The starting design is a nanobody modelled against a bacterial four helix bundle protein. Its CDR3 lies on the target's helices, while CDR2 reaches the neighbouring loops.

Target sequence: MVHSHEDLEVWKRAMDLVDSIYGITNQLPDSERFGLVSQMQRASVSVPANIAEGCGRESTKDLLRHLAIAQGSLSELRTLILITQRRNYVKKEVTTENLKLSETVARLLSGFRRSLRKKLSEG

Starting nanobody: EVQVVESGGGLVQPGGSLRLSCAASGFTLSFSVYVIAWYRQAPGNQHERVAIINGNGNTYYRDSVKGRFTISRDNAKNTGYLQMNSLKSEDTAVYYCATWSGLYRPKSAGRMYWGQGTQVTVSS

Predicted complex (target, then binder):
């Protein structure tokens, strides 16, 4: 059944990251509404959205393709968090915690992708 | 649990001044990572952000209030302030204090905490 992605640790942590990024973007100046706010929210949502879409696909190859997109969006998001830090828009403790959370998501994604690639090579 | 309570609203004539307070509680030593923001809502309108002061002390204002409103904070007292000068009838609204951090928490990441609101009425 489709609810299986909701049991994945990577999806749960990615959803937490989305919530936390909205905490960051909600404190940015109005001048960033169509810049950093838009870009960060889009990149953060893309991570769990691609995990979910990949899990709804019929093949392991399609799942891997969506997880690769999720990984790319996560890399973009990490850069955007660093930009907010360099702009001094948020307290450094906040960005540091979010970078740690993003790293956790990255490691979980890498492990999931590695397991799936092994499954493909064995069959 | 973090709670915020607004005070200082009231009735004032155009050109007058009011000072709003936002008393926050439920924090420990980390209040400085929390943002304090003032939002307002007039009847029939959506909430709008009026002013925000982040944990670094940076302030941002809605264009319509720049030069008239000043946001500040006293981290030792866990309190935010909005000094409103040169008040206009269009400033009439319920003013809400909000606070959040974006700090990761497993059950409350990104959660915003809102007060009950305080009425500001500017009328001749």
């Amino acid at each position: 059944m489709v609810h299986s992605h909701e049991d994945l640790e990577v999806w749960k942590r990615a959803m937490d990251l989305v919530d936390s990024i909205y905490g960051i973007t909600n404190q940015l100046p109005d001048s960033e509404r169509f810049g950093l706010v838009s870009q960060m929210q889009r990149a953060s949502v893309s991570v769990p959205a691609n995990i979910a879409e990949g899990c709804g696909r019929e093949s392991t190859k399609d799942l891997l393709r969506h997880l690769a997109i999720a990984q790319g969006s996560l890399s973009e998001l990490r850069t955007l968090i660093l930009i907010t830090q360099r702009r001094n828009y948020v307290k450094k403790e906040v960005t540091t915690e979010n970078l740690k959370l993003s790293e956790t998501v990255a490691r979980l994604l890498s492990g999931f992708r590695r397991s799936l690639r092994k499954k493909l090579s064995e069959g | 649990e973090v709670q915020v309570v607004e005070s200082g609203g009231g009735l004032v004539q155009p050109g007058g001044s009011l000072r709003l307070s936002c008393a926050a509680s439920g924090f420990t030593l980390s209040f400085s990572v929390y943002v304090i923001a003032w939002y307002r809502q007039a009847p029939g309108n959506q909430h709008e952000r009026v002013a925000i002061i982040n944990g670094n002390g940076n302030t941002y204002y809605r264009d319509s209030v720049k030069g008239r409103f000043t946001i500040s904070r006293d981290n030792a007292k866990n309190t935010g302030y909005l000094q409103m000068n040169s008040l206009k009838s269009e400033d009439t609204a319920v003013y809400y204090c909000a606070t959040w951090s974006g700090l990761y928490r497993p059950k409350s990441a990104g959660r915003m905490y809102w007060g009950q609101g305080t009425q500001v009425t500017v009328s001749s």

Numbering runs sequentially along each chain, not by an antibody scheme. All structures and effects on binding here are computed, so they are plausible estimates rather than measurements. Substitutions are made in the template, the best nanobody so far.

## S32L+Y60L

What does S32L+Y60L do, where S32 in CDR1 grazes target K91 and Y60 in CDR2 rests on target P29? The predicted effect is strongly negative, and no reliable pose emerges. Losing an aromatic ring against proline may matter, though either substitution could be responsible.

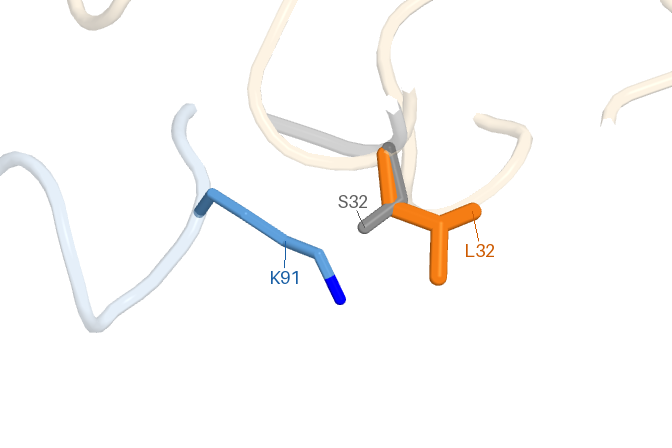
S32L near target K91, overlaid on the template's pose, with the old side chain gray, the new one orange and target residues blue. Only one of the repeated predictions is pictured each time, with dashes for its possible hydrogen bonds; the text follows the consensus of the predictions, so the two can differ.

## V35I+A109L

V35 in CDR1 touches target Q27, and A109 in CDR3 meets target D19 and S20, so how does V35I+A109L fare? It is heavily disfavored by the calculation, which cannot place the nanobody with confidence. Both side chains grow, possibly crowding the interface.

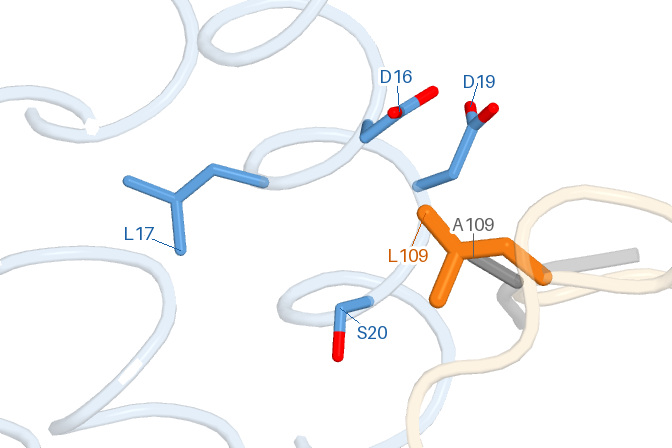
A109L beside target D16, D19 and S20.

## W100G+L103I

What about W100G+L103I in CDR3? W100 hydrogen-bonds to the target's G23 backbone and covers G23, N26 and Q27, while L103 lies against target V94 and E97. The pair is predicted to be beneficial and becomes the template.

G100 only brushes target Q27, and I103 keeps leucine's partners. Binder Y104 gains a backbone hydrogen bond to target S20, and binder M112 meets target N26, though binder V33 leaves target K91. Isoleucine may fit better, or the loop may settle differently.

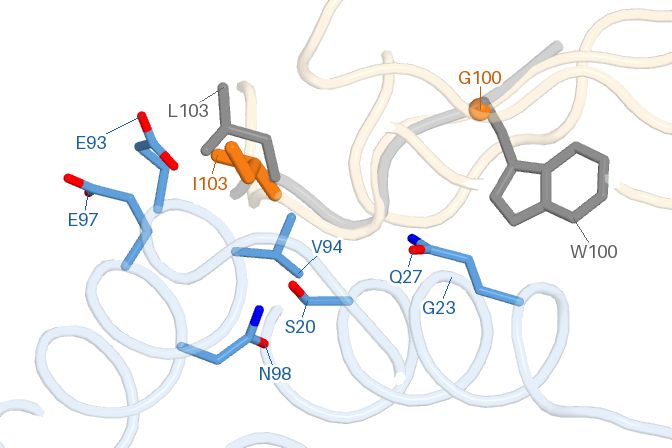
W100G and L103I with target G23, Q27, V94 and E97.

## G102S+I103L

How does G102S+I103L compare, given that the G102 backbone hydrogen-bonds to target S20 and N98, and I103 contacts target V94 and E97? It is expected to hurt badly, leaving the pose uncertain. Leucine was compatible with the starting pose, so suspicion falls on serine, which may lack room.

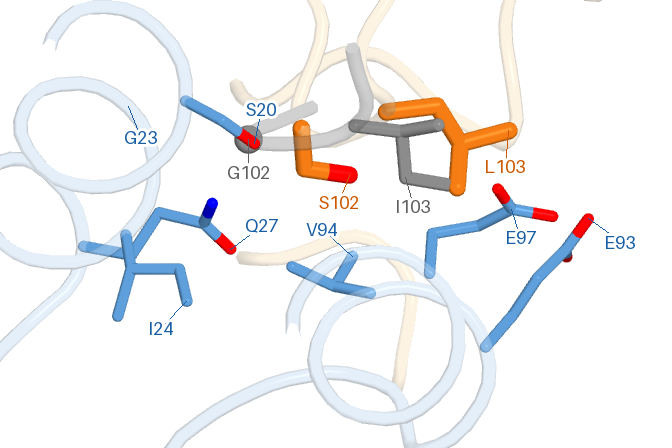
G102S and I103L among target S20, I24, V94 and E97.

## I52V+Y104R

What follows from I52V+Y104R? I52 in CDR2 sits against target Q27, while Y104 touches target D16 and L101 and hydrogen-bonds to D16 and S20. The design is predicted to be highly deleterious and has no dependable pose. Valine may leave a gap, or flexible arginine may replace the ring poorly.

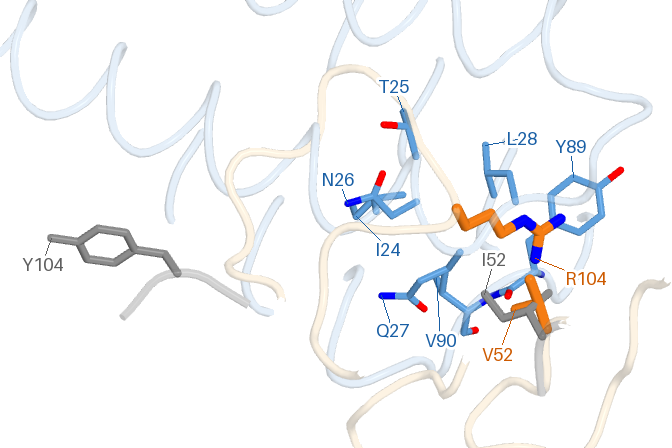
I52V and Y104R overlaid on the template's pose, with target Q27, L28 and Y89.

## G102L+A109K

With G102 bonded to target S20 and N98, and A109 now just skimming target D16 and D19, what does G102L+A109K bring? The calculation strongly disfavors it and finds no convincing placement. Lysine could complement the aspartates, but added bulk at either position probably outweighs that.

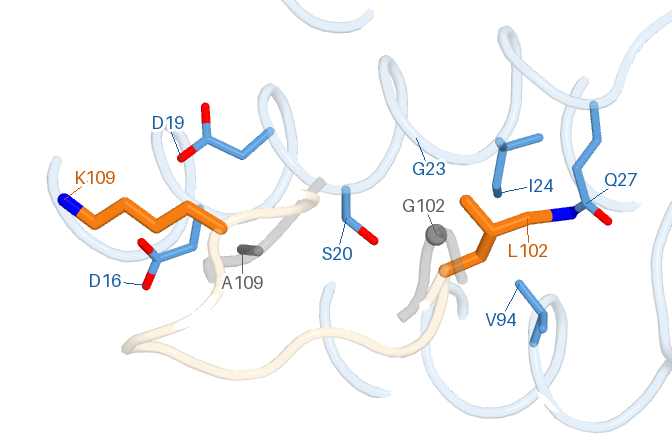
G102L and A109K near target D16, D19, S20 and I24.

## N54Q+M112S

Does N54Q+M112S help or hurt? N54 in CDR2 hydrogen-bonds to the target backbone at Q27 and Y89, and M112 in CDR3 leans on target N26. The predicted effect is sharply negative, with the pose unresolved. Glutamine may be too long for those bonds, and serine gives up methionine's reach.

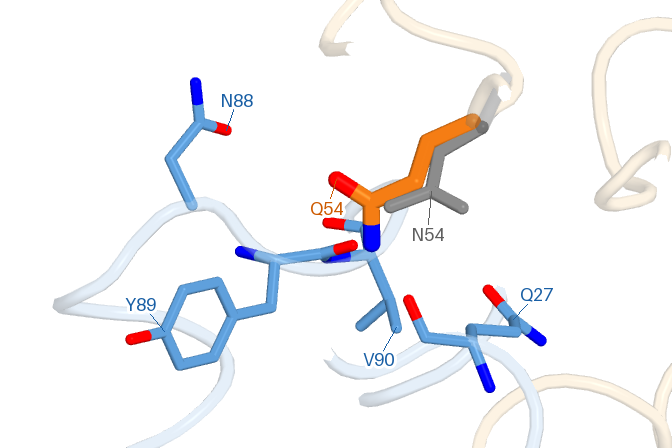
N54Q overlaid on the template's pose, near target Q27 and Y89.

## N58F+Y104F

What happens with N58F+Y104F, when N58 in CDR2 hydrogen-bonds to the target's N88 backbone and Y104 to target D16? The pair is predicted to be roughly neutral, so the template stays. Both bonds give way to packing against the same partners, and F104 keeps its backbone bond to target S20 but leaves L101. A new bond from binder N54 to the target's N88 backbone may compensate.

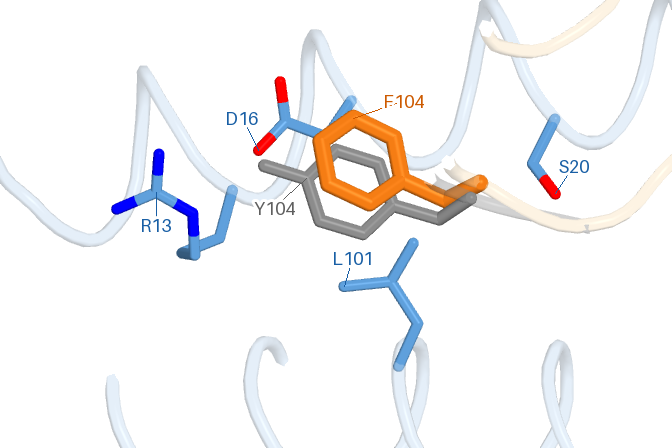
Y104F with target D16, S20 and L101.

## G100W+P106L

G100 hardly reaches target Q27, and P106 in CDR3 has no stable target partner, so what does G100W+P106L do? It is expected to help, and both substitutions enter the template.

W100 regains its hydrogen bond and packing around target G23, while binder R49 and M112 lose contacts with target L28 and N26, respectively. The broad ring plausibly suits the surface left open by the target's glycine. However, an earlier design improved while losing it, and L106, still without a steady contact, could act through loop shape.

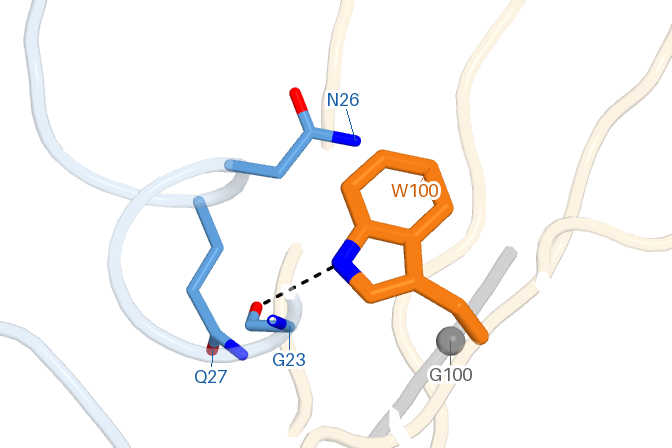
G100W beside target G23, N26 and Q27.

## N58S+W100G

How does N58S+W100G fare, changing the asparagine bonded to target N88 and the ring over target G23? It is predicted to be markedly deleterious. S58 bonds to both backbone and side chain of target N88, and other hydrogen bonds appear, but G100 makes no lasting contact. Losing tryptophan may be costly in this template, though it was tolerated alongside P106 and N58.

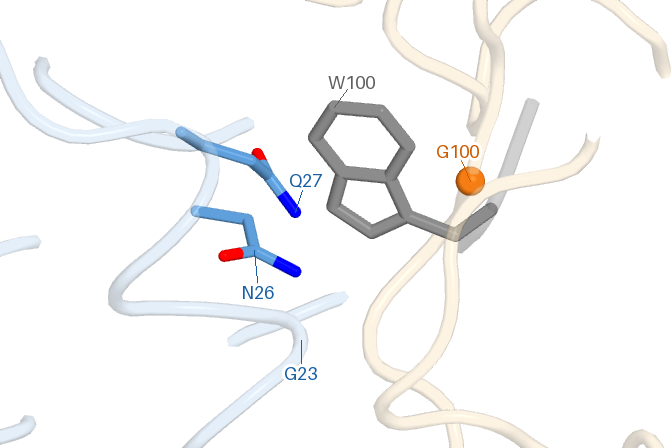
W100G beside target G23, N26 and Q27.

## V35A+Y104S

What comes of V35A+Y104S, where V35 touches target Q27 and Y104 bonds to target D16 and S20? The calculation favors it, making it the new template. A35 still contacts target Q27, while S104 switches partners, bonding to the target's E97 backbone and nestling against N98 and L101. Binder I103 also reaches target E93. Smaller side chains may let CDR3 settle closer to that helix.

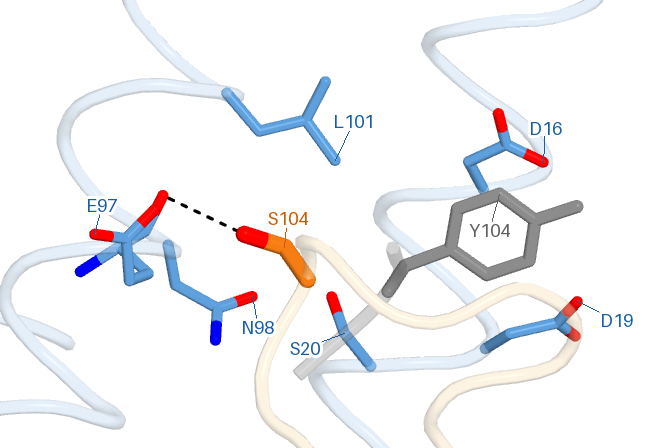
Y104S with target D16, S20, E97, N98 and L101.

## A35Q+Y60Q

With A35 against target Q27 and Y60 on target P29, what is the effect of A35Q+Y60Q? It is expected to hurt considerably. Q35 hydrogen-bonds to target Q27, and Q60 to the target backbone at Q27, L28 and D30. Yet the backbone-mediated bonds from binder N54 and S101 to target Q27 disappear, suggesting that the glutamines disturb a better arrangement.

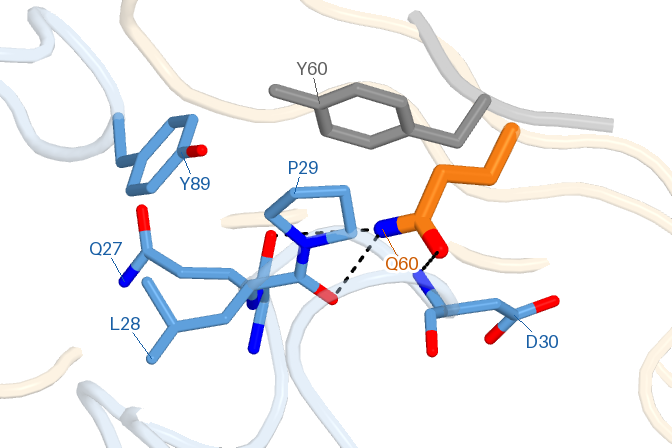
Y60Q near target Q27, L28, P29 and D30.

## G102N+I103L

What does G102N+I103L change? The G102 backbone bonds to target N98, and I103 spans target E93, V94 and E97. The predicted effect is strongly negative. L103 retains those partners, and N102 adds bonds to target S20 and Q27, but binder S101 and G110 lose theirs to target Q27 and D19. Accommodating a side chain at 102 may distort the loop.

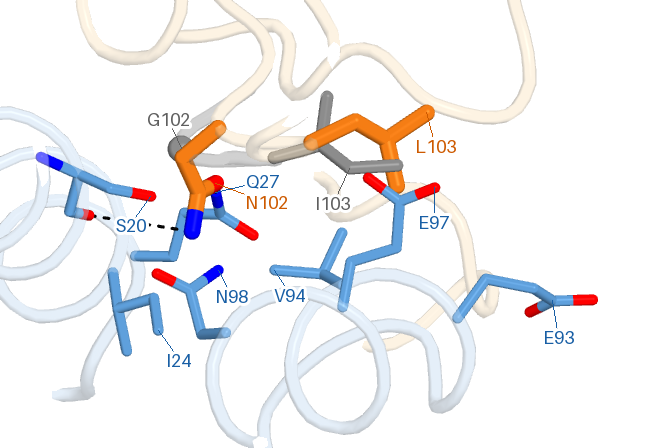
G102N and I103L among target S20, Q27, V94 and N98.

## S32I+N54F

How about S32I+N54F, with S32 lightly touching target K91 and N54 bonded to the target's Q27 and Y89 backbone? The design is heavily disfavored by the calculation and lacks a trustworthy pose. Phenylalanine's bulky side chain cannot make those bonds, a likely cause, although I32 may contribute.

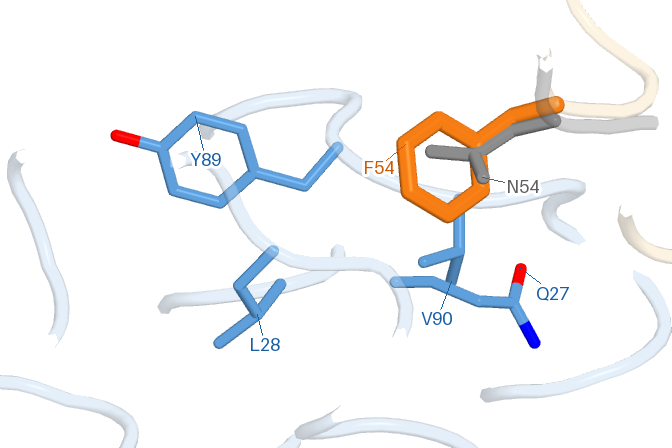
N54F overlaid on the template's pose, near target Q27, Y89 and V90.

## N54S+N58P

What does N54S+N58P do to two asparagines that bond to the target backbone at Q27, Y89 and N88? It is predicted to be very deleterious. Both replacements make only glancing contacts, although binder Y60 gains target Y89. The lost hydrogen bonds probably matter, and proline may also strain CDR2.

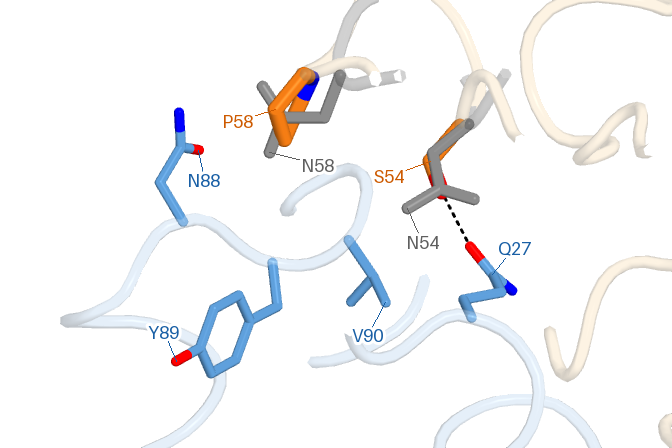
N54S and N58P with target Q27, N88, Y89 and V90.

## What the predictions favor

The best design carries V35A+L103I+Y104S+P106L and is predicted to be far better than the start.

Its sequence: EVQVVESGGGLVQPGGSLRLSCAASGFTLSFSVYAIAWYRQAPGNQHERVAIINGNGNTYYRDSVKGRFTISRDNAKNTGYLQMNSLKSEDTAVYYCATWSGISRLKSAGRMYWGQGTQVTVSS

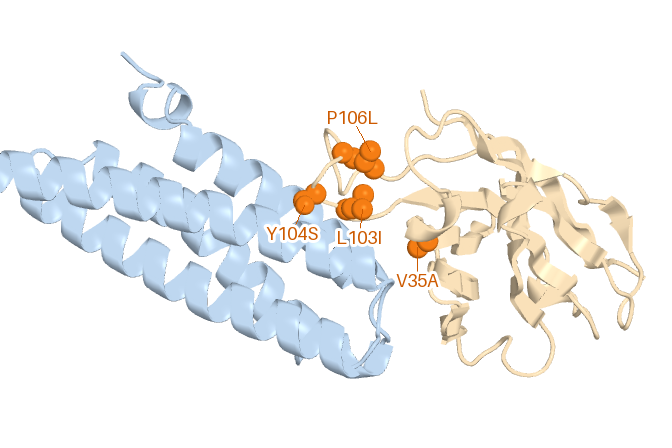
The final complex, with the target pale blue, the binder pale orange and side chains that differ from the start as orange spheres.

Because substitutions come in pairs, preferences at single positions are inferences. In CDR3, the predictions favor tryptophan at 100 over target G23, glycine at 102, isoleucine at 103 against target V94, and a small serine at 104 beside target E97 and N98. Around target Q27, they favor a small A35, a hydrophobic I52 and a backbone-binding N54, with aromatic Y60 on target P29. Binder N56 and N58 hold the target's N88 backbone, though phenylalanine appears tolerable at 58.

The predictions argue against adding bulk at binder positions 32, 35, 102 or 109, replacing N54 or Y60, and gaining new hydrogen bonds at the expense of existing backbone ones.